The target is a type II toxin-antitoxin system RelE/ParE family toxin from Lentisphaera, possibly a single domain of it.

Target sequence: MSNSYKLSNKATQDLIDIMNYTLEEWGSTQVEVYTEQLEHRLQSTSTFPDIGRKHPMLPSHIYYIAEGKHYIFYKKTKTGIEVLRLLHHSVDFIARLSDKL

Starting binder: EEEEEEEDNEEKLMIQIMEAIIERILRALKEAEEEEEGDEGEVEKKRRKIKKLIKVLFVLLRLFLRYLRRRRRRRRRRRQ

Structure prediction before any mutation:
Amino acid sequence: MSNSYKLSNKATQDLIDIMNYTLEEWGSTQVEVYTEQLEHRLQSTSTFPDIGRKHPMLPSHIYYIAEGKHYIFYKKTKTGIEVLRLLHHSVDFIARLSDKL
Amino acid sequence: EEEEEEEDNEEKLMIQIMEAIIERILRALKEAEEEEEGDEGEVEKKRRKIKKLIKVLFVLLRLFLRYLRRRRRRRRRRRQ
Repeated sequence: MSNSYKLSNKATQDLIDIMNYTLEEWGSTQVEVYTEQLEHRLQSTSTFPDIGRKHPMLPSHIYYIAEGKHYIFYKKTKTGIEVLRLLHHSVDFIARLSDKL
Repeated sequence: EEEEEEEDNEEKLMIQIMEAIIERILRALKEAEEEEEGDEGEVEKKRRKIKKLIKVLFVLLRLFLRYLRRRRRRRRRRRQ
């Protein structure tokens, strides 16, 4: 069974925002590094979806795992994972995620 | 076998993100045309957003071309 990941519309916008900020603050090399690191993390998480953590204040189907200064929030799918959000460690993710779910 | 899977996944993310950026640029251009009458501040804001998106797009394109170059080198090694 092949493992895959996909990004929701909101996760895609989150990533674009992170890339814009990273480019502006640290330059293009850091954008490349972050993209490669994120790709590796998403692939490994799609292969082992249970490696993520749960939070008691979030719905039970939401998992999260750290990558750099951000959390990757995702749910399991039949073929792997769907990334729901990419939020900075300092963001109140309970507030951000509870209004959607 | 494994090589093909790895190459497909790496290509997938970069292509998916680049397509999403292009879509957002096109949307912002259309919205700027619709607002050019009487809302100069919003047009300029969209123009700045488009510039940032184009810069990120070129960074990702460069990364993608580097990936394709690595893939081509690996395929040549295996045939030799």

The starting design is an 80-residue minibinder that lays two helices against a mostly helical face of the target. Helix 1 runs from target Q43 and the strand bearing Y5 and L7 toward target Q13 and I16. Helix 2 covers target residues from M19 to E36. All structures and binding changes here come from computational prediction, and none has been measured.

## Variant 1: N9H/V59F

Binder N9 rests against target Q43, and binder V59 against target S28 and V31. Does N9H/V59F leave binding better or worse than in the starting design?

Far worse, the prediction says. The variant finds no reliable pose, so there are no new contacts to read. Either ring could crowd the interface, but the two edits cannot be separated. The starting design remains the running best.

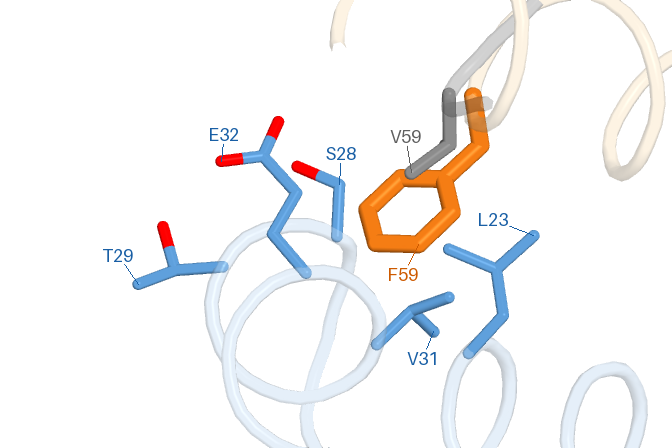
V59F, laid onto the earlier pose near target S28, V31 and E32, with the old side chain gray, the new one orange and target residues blue. Only one of the repeated predictions is pictured each time, with dashes for its possible hydrogen bonds; the text goes by what most predictions agree on, which may be fewer bonds.

## Variant 2: E6M/R24N/R48H

Binder E6 and R48 have no lasting target contact, while binder R24 hydrogen-bonds to target Q13 and leans on I16. Should we expect E6M/R24N/R48H to boost binding?

Yes, a boost is predicted. M6 now packs against target Q43, N24 keeps the bond to Q13, and H48 makes no steady contact. Binder N9 also gains contacts with target Y5 and the N3 backbone. Better seating of the start of helix 1 may explain the gain, though no single edit can take the credit. All three are carried forward.

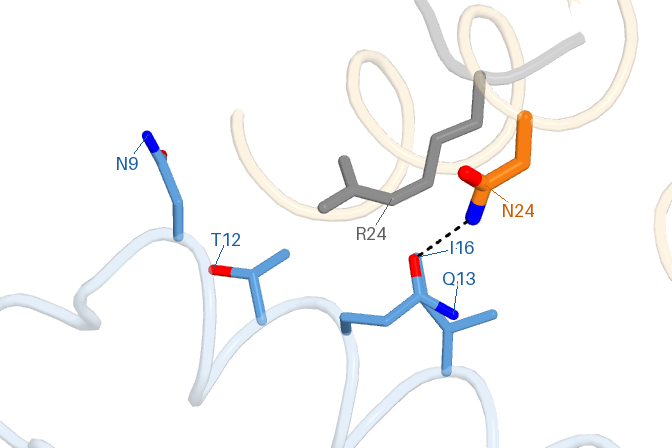
R24N beside target T12, Q13 and I16.

## Variant 3: L13F

Binder L13, on helix 1, lies against target Y5, L7 and E39. How does L13F alter the interaction?

The modelled interaction is enhanced. F13 keeps those neighbors and also reaches target L15, T35, L38 and L42. The aromatic ring probably fills a largely hydrophobic hollow between strand and helices that leucine only partly occupied. L13F joins the running best.

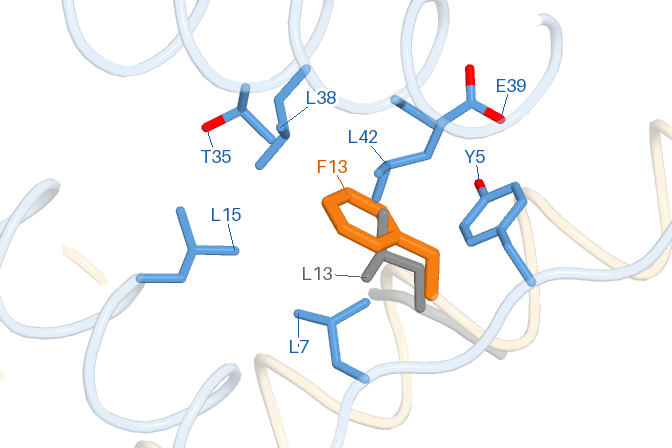
L13F among target Y5, L7, L15, T35, L38, E39 and L42.

## Variant 4: E5K/R62H

Binder E5 grazes target M1, S2 and N3, and binder R62 forms a salt bridge with target E32. True or false: relative to the running best, E5K/R62H would favor binding.

False; predicted binding is about the same. K5 still only brushes the target, while H62 hydrogen-bonds to E32. That polar link may stand in for the salt bridge, although the edits could also offset each other. Neither is kept.

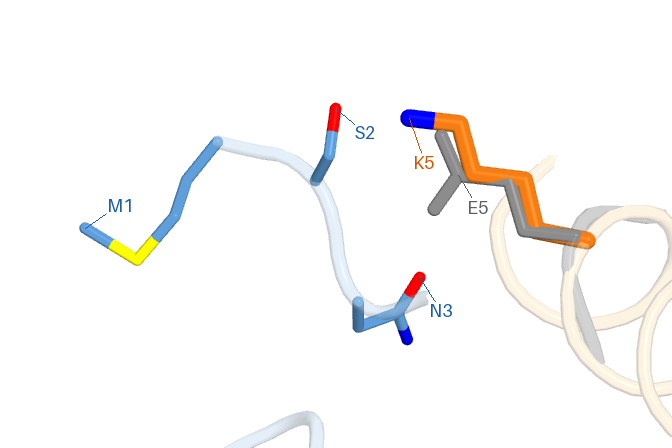
E5K near target M1, S2 and N3.

## Variant 5: E5W/Q16M/V56F

Binder E5 skims the target's N-terminus. Binder Q16 hydrogen-bonds to target T12 and the L7 backbone, and binder V56 sits against target M19, N20 and L23. Does E5W/Q16M/V56F make the association less stable?

Yes, much less stable in the model. W5 finds no steady partner, M16 touches target L7 without the hydrogen bonds, and F56 shifts to target I16, M19 and V31. Binder F13 loses part of its packing. Lost polar bonds and added bulk are both plausible causes, and the set is dropped.

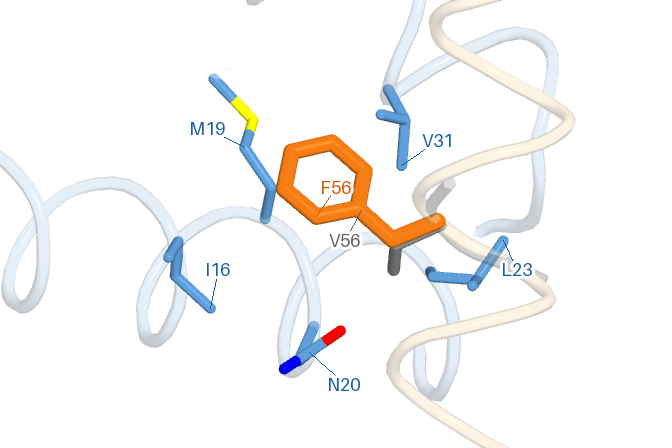
V56F with target I16, M19, N20, L23 and V31.

## Variant 6: E5Q/V56N

Binder E5 lies loosely by target N3, and binder V56 makes nonpolar contact with target M19, N20 and L23. Does E5Q/V56N leave binding better or worse than the running best?

Better, by prediction. Q5 settles against target N3. N56 still packs against target M19 and L23, and adds hydrogen bonds to N20 and the M19 backbone. Asparagine seems to suit this partly polar site by offering an amide with little extra bulk, though Q5 may contribute too. Both edits are carried forward.

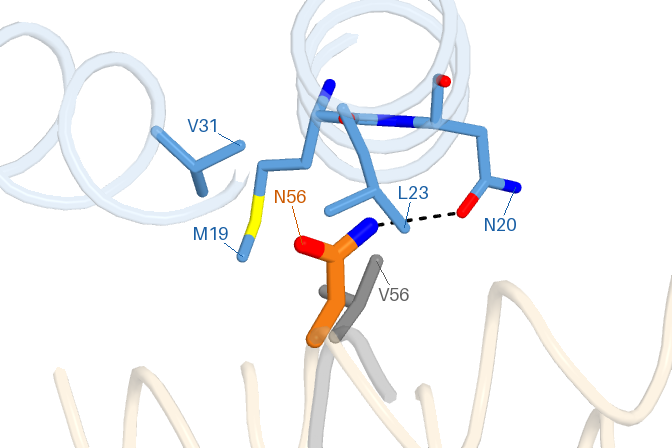
V56N beside target M19, N20 and L23.

## Variant 7: A20M

Binder A20, on helix 1, makes only glancing contact with target T12 and I16. Should we expect A20M to boost binding?

No, expect a decline. M20 packs against target N9, T12 and I16, but binder Q5 loses target N3, and binder M6 and N9 lose contacts with Q43. The longer side chain may nudge helix 1 out of position, so alanine stays.

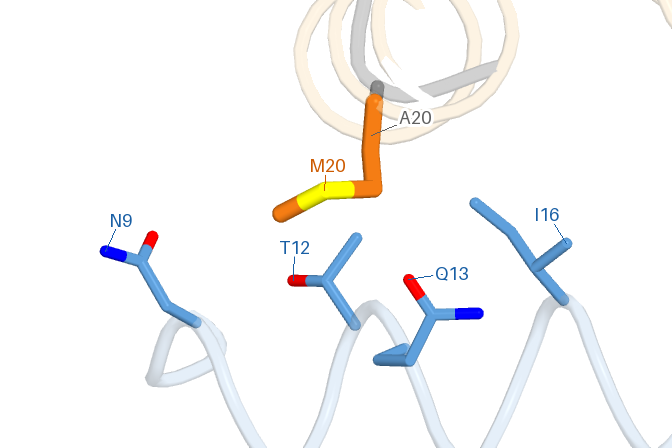
A20M near target N9, T12 and I16.

## Variant 8: I17W/L53Y

Binder I17 rests on target T12 and L15, while binder L53 just brushes target I16 and N20. How does I17W/L53Y alter the interaction?

The predicted interaction is greatly diminished. W17 lies against target L15, M19 and T35, and Y53 against I16 and N20. Meanwhile binder F13 loses target T35, and contacts near the start of helix 1 slip. One or both rings are probably too large for the existing fit, and neither is kept.

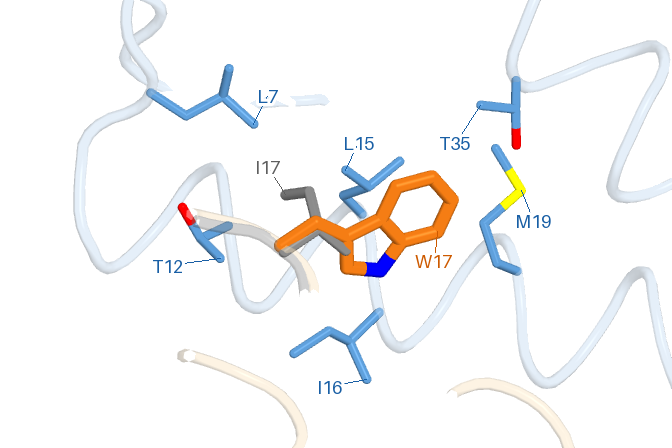
I17W among target T12, L15, M19 and T35.

## Variant 9: K52A

Binder K52, on helix 2, lies along target N20 and L23 and forms a salt bridge with E24. True or false: K52A would favor binding.

False; it is predicted to disfavor binding. A52 has no lasting contact with the target. Lysine likely contributes through both its hydrocarbon stem and its charged tip, and alanine replaces neither. K52 stays.

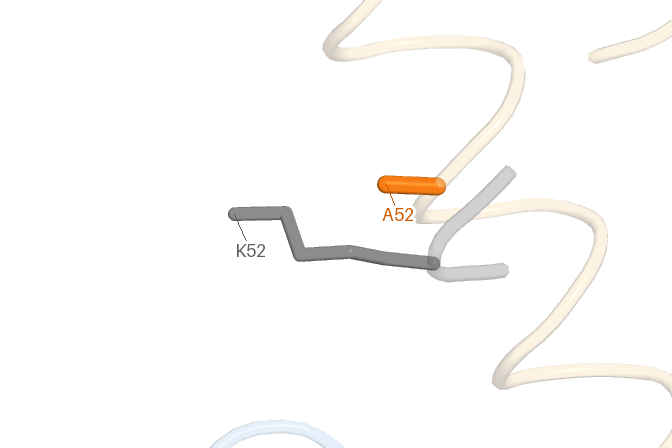
K52A, with the old binder laid onto the new pose and no target residue close enough to draw.

## Variant 10: N9L/L63K

Binder N9 hydrogen-bonds to target Q43 and the N3 backbone, and touches S4 and Y5. Binder L63 packs against target E32, T35 and E36. Does N9L/L63K make the association less stable?

Yes, the computed association is far less stable, and no dependable pose emerges. Leucine cannot make asparagine's side-chain hydrogen bonds, and lysine may pack poorly at 63 despite the nearby acids. Either could be responsible, and both are dropped.

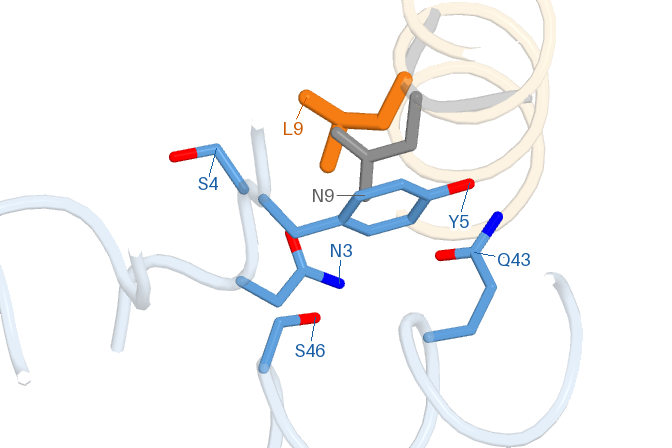
N9L, laid onto the earlier pose near target N3, S4, Y5 and Q43.

## Variant 11: V59L

Binder V59 nestles against target S28, V31 and E32. Does V59L leave binding better or worse than the running best?

Far worse, according to the model. L59 leaves those residues for target L23, binder R70 pairs with target E32, and contacts at the start of helix 1 are lost. The binder appears to shift, suggesting that the site fits compact valine too closely to accept a longer side chain. That could also explain the earlier result with V59F. Valine stays.

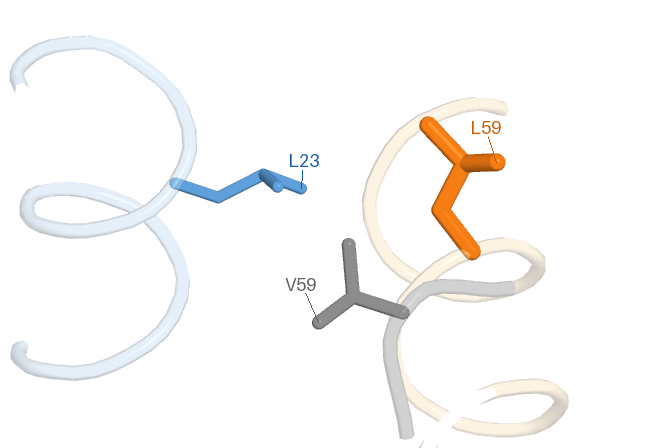
V59L near target L23, with the old binder laid onto the new pose.

## Variant 12: R62L

Binder R62, on helix 2, pairs its positive charge with target E32. Should we expect R62L to boost binding?

No, a decline is predicted. L62 makes no steady contact, and helix 1 loses contacts with target N3 and Q43. Since the variant containing H62 held level, this position may need a polar partner for E32 more than arginine specifically. R62 is retained.

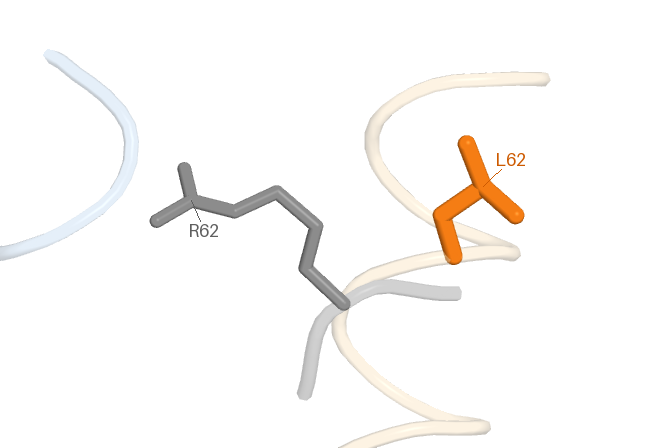
R62L, with the old binder laid onto the new pose and no target residue within drawing range.

## Variant 13: I21F

Binder I21, on helix 1, sits against target I16. How does I21F alter the interaction?

The modelled interaction is sharply diminished. F21 reaches target M19 and N20 as well as I16, but binder Q5, N9 and I17 lose contacts with target N3, S4 and T12, respectively. The ring seems to make room for itself by displacing the helix, so its extra contacts come at a cost. I21 stays.

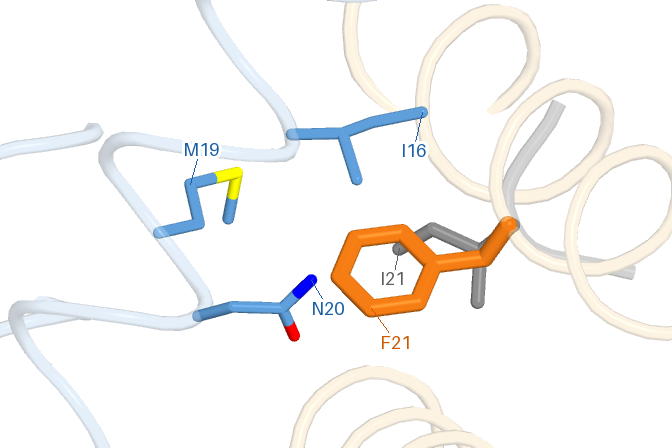
I21F against target I16, M19 and N20.

## Variant 14: M6N

Binder M6 packs against target Q43 and hydrogen-bonds to it through its own backbone. True or false: M6N would favor binding.

False; predicted binding is essentially unaffected. N6 keeps both the packing and the hydrogen bond. A backbone bond needs no particular side chain, which probably explains the tolerance. The running best keeps M6.

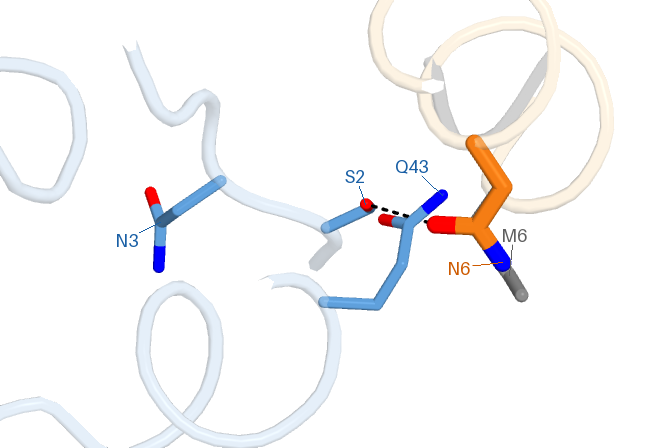
M6N near target S2, N3 and Q43.

## Variant 15: K55I

Binder K55, on helix 2, leans on target L23. Does K55I make the association less stable?

No, computed stability is about the same. I55 also touches L23, though binder N56 no longer does. Lysine's stem and isoleucine apparently serve equally well against this leucine, with no need for the charge. The edit is not kept.

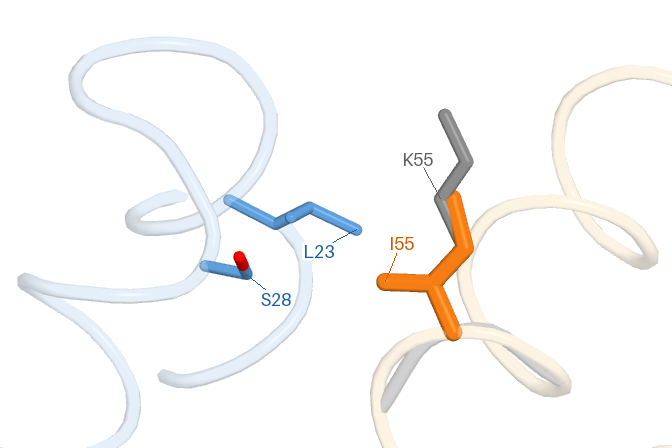
K55I beside target L23 and S28.

## Variant 16: E2D/L53I/N56S

Binder E2 grazes target N3, and binder L53 grazes target I16 and N20. Binder N56 packs against target M19 and L23 and hydrogen-bonds to N20 and the M19 backbone. Does E2D/L53I/N56S leave binding better or worse than the running best?

Far worse, in the prediction. D2 and I53 have no steady contacts, and S56 keeps only the bond to N20. Serine may be too short to do asparagine's work, but the other edits could share the blame. None is carried forward.

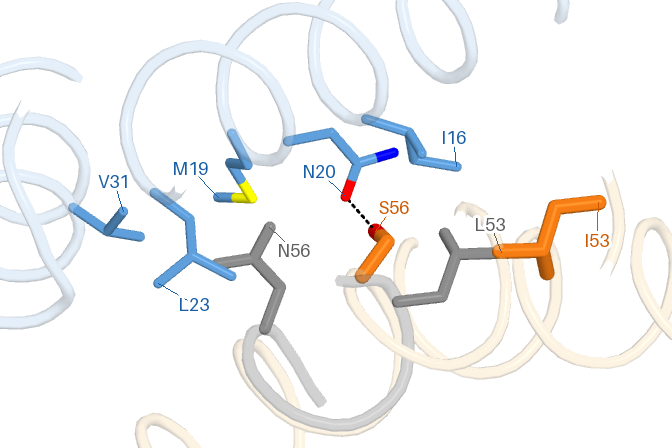
N56S and L53I near target I16, M19, N20 and L23.

## Variant 17: R66H

Binder R66, on helix 2, forms salt bridges with target E32 and E36. Should we expect R66H to boost binding?

No, binding is expected to decline. H66 has no lasting target contact, and helix 1 loses contacts with target N3 and Q43. Shorter and mostly uncharged, histidine probably cannot engage the glutamates from here. R66 stays.

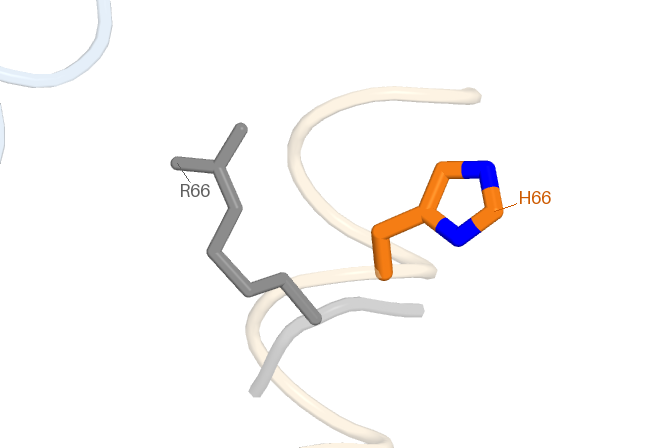
R66H, with the old binder laid onto the new pose and no target residue near enough to show.

## Variant 18: K55I/R72A

Binder K55 touches target L23, while binder R72, farther along helix 2, has no steady partner. How does K55I/R72A alter the interaction?

It leaves the predicted interaction about the same. I55 keeps the L23 contact, and A72 stays clear of the target. Because K55I alone also made little difference, R72 probably contributes little. The running best is unchanged.

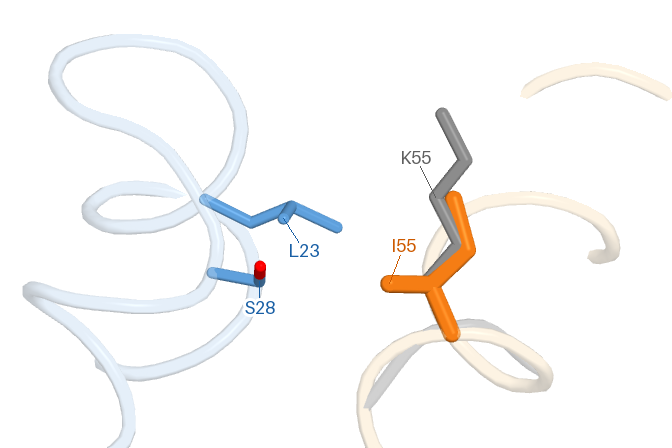
K55I with target L23 and S28.

## Variant 19: Q16G/V59L

Binder Q16 hydrogen-bonds to target T12 and the L7 backbone, and binder V59 fits against target S28, V31 and E32. True or false: Q16G/V59L would favor binding.

False; it is predicted to disfavor binding strongly, and no trustworthy pose is found. Glycine removes the bonding side chain and tends to loosen helices. However, V59L alone already brought a large predicted loss, so the cost of Q16G is uncertain. Neither edit is kept.

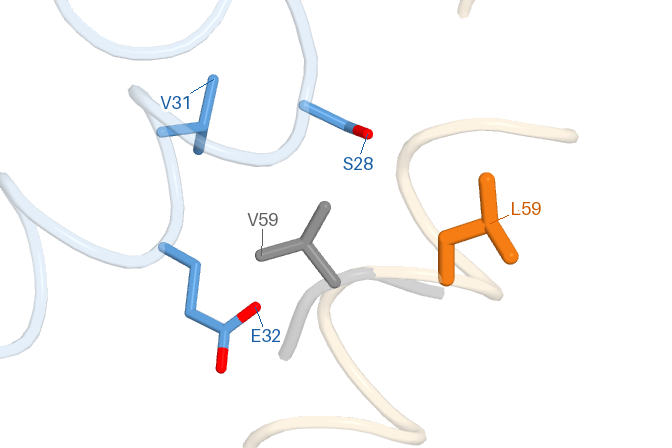
V59L, laid onto the earlier pose near target S28, V31 and E32.

## The best design

The best design is variant 6, which carries E5Q/E6M/L13F/R24N/R48H/V56N. Its predicted binding is far better than that of the starting design, and its interface is modelled with confidence. In this complex, binder H48 also hydrogen-bonds to target E24.

Final binder: EEEEQMEDNEEKFMIQIMEAIIENILRALKEAEEEEEGDEGEVEKKRHKIKKLIKNLFVLLRLFLRYLRRRRRRRRRRRQ

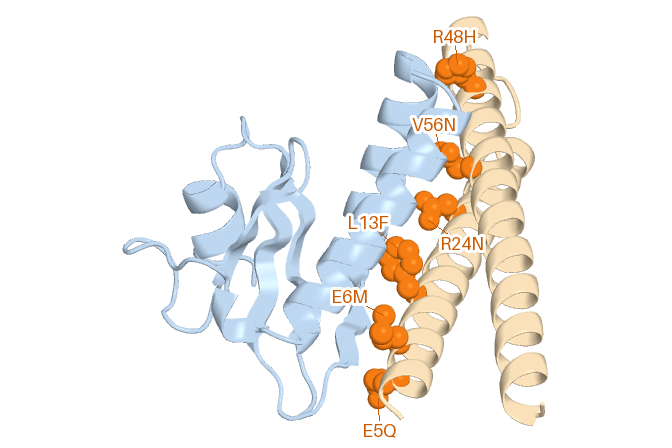
The whole final complex, with the target pale blue, the binder pale orange and side chains that differ from the start as orange spheres.

## What this target wants

On helix 1, the predictions favor phenylalanine at binder position 13, filling the hollow around target Y5, L7, L15 and L42. They also support amides at 9 and 16 that bond to the target's backbone, though these were only changed alongside other edits.

On helix 2, they favor compact valine at 59 and, less certainly, asparagine at 56 against target M19 and N20. The target's acidic residues want partners: lysine at 52 for E24, arginine or perhaps histidine at 62 for E32, and arginine at 66 for E32 and E36. Binder positions 6, 55 and 72 tolerate the replacements tried.

The predictions argue against removing those charge partners, and against longer or bulkier side chains at binder positions 20, 21 and 59, and possibly 17 or 53. Added bulk helps at 13, but at these other sites it tends to come with lost contacts elsewhere along the interface.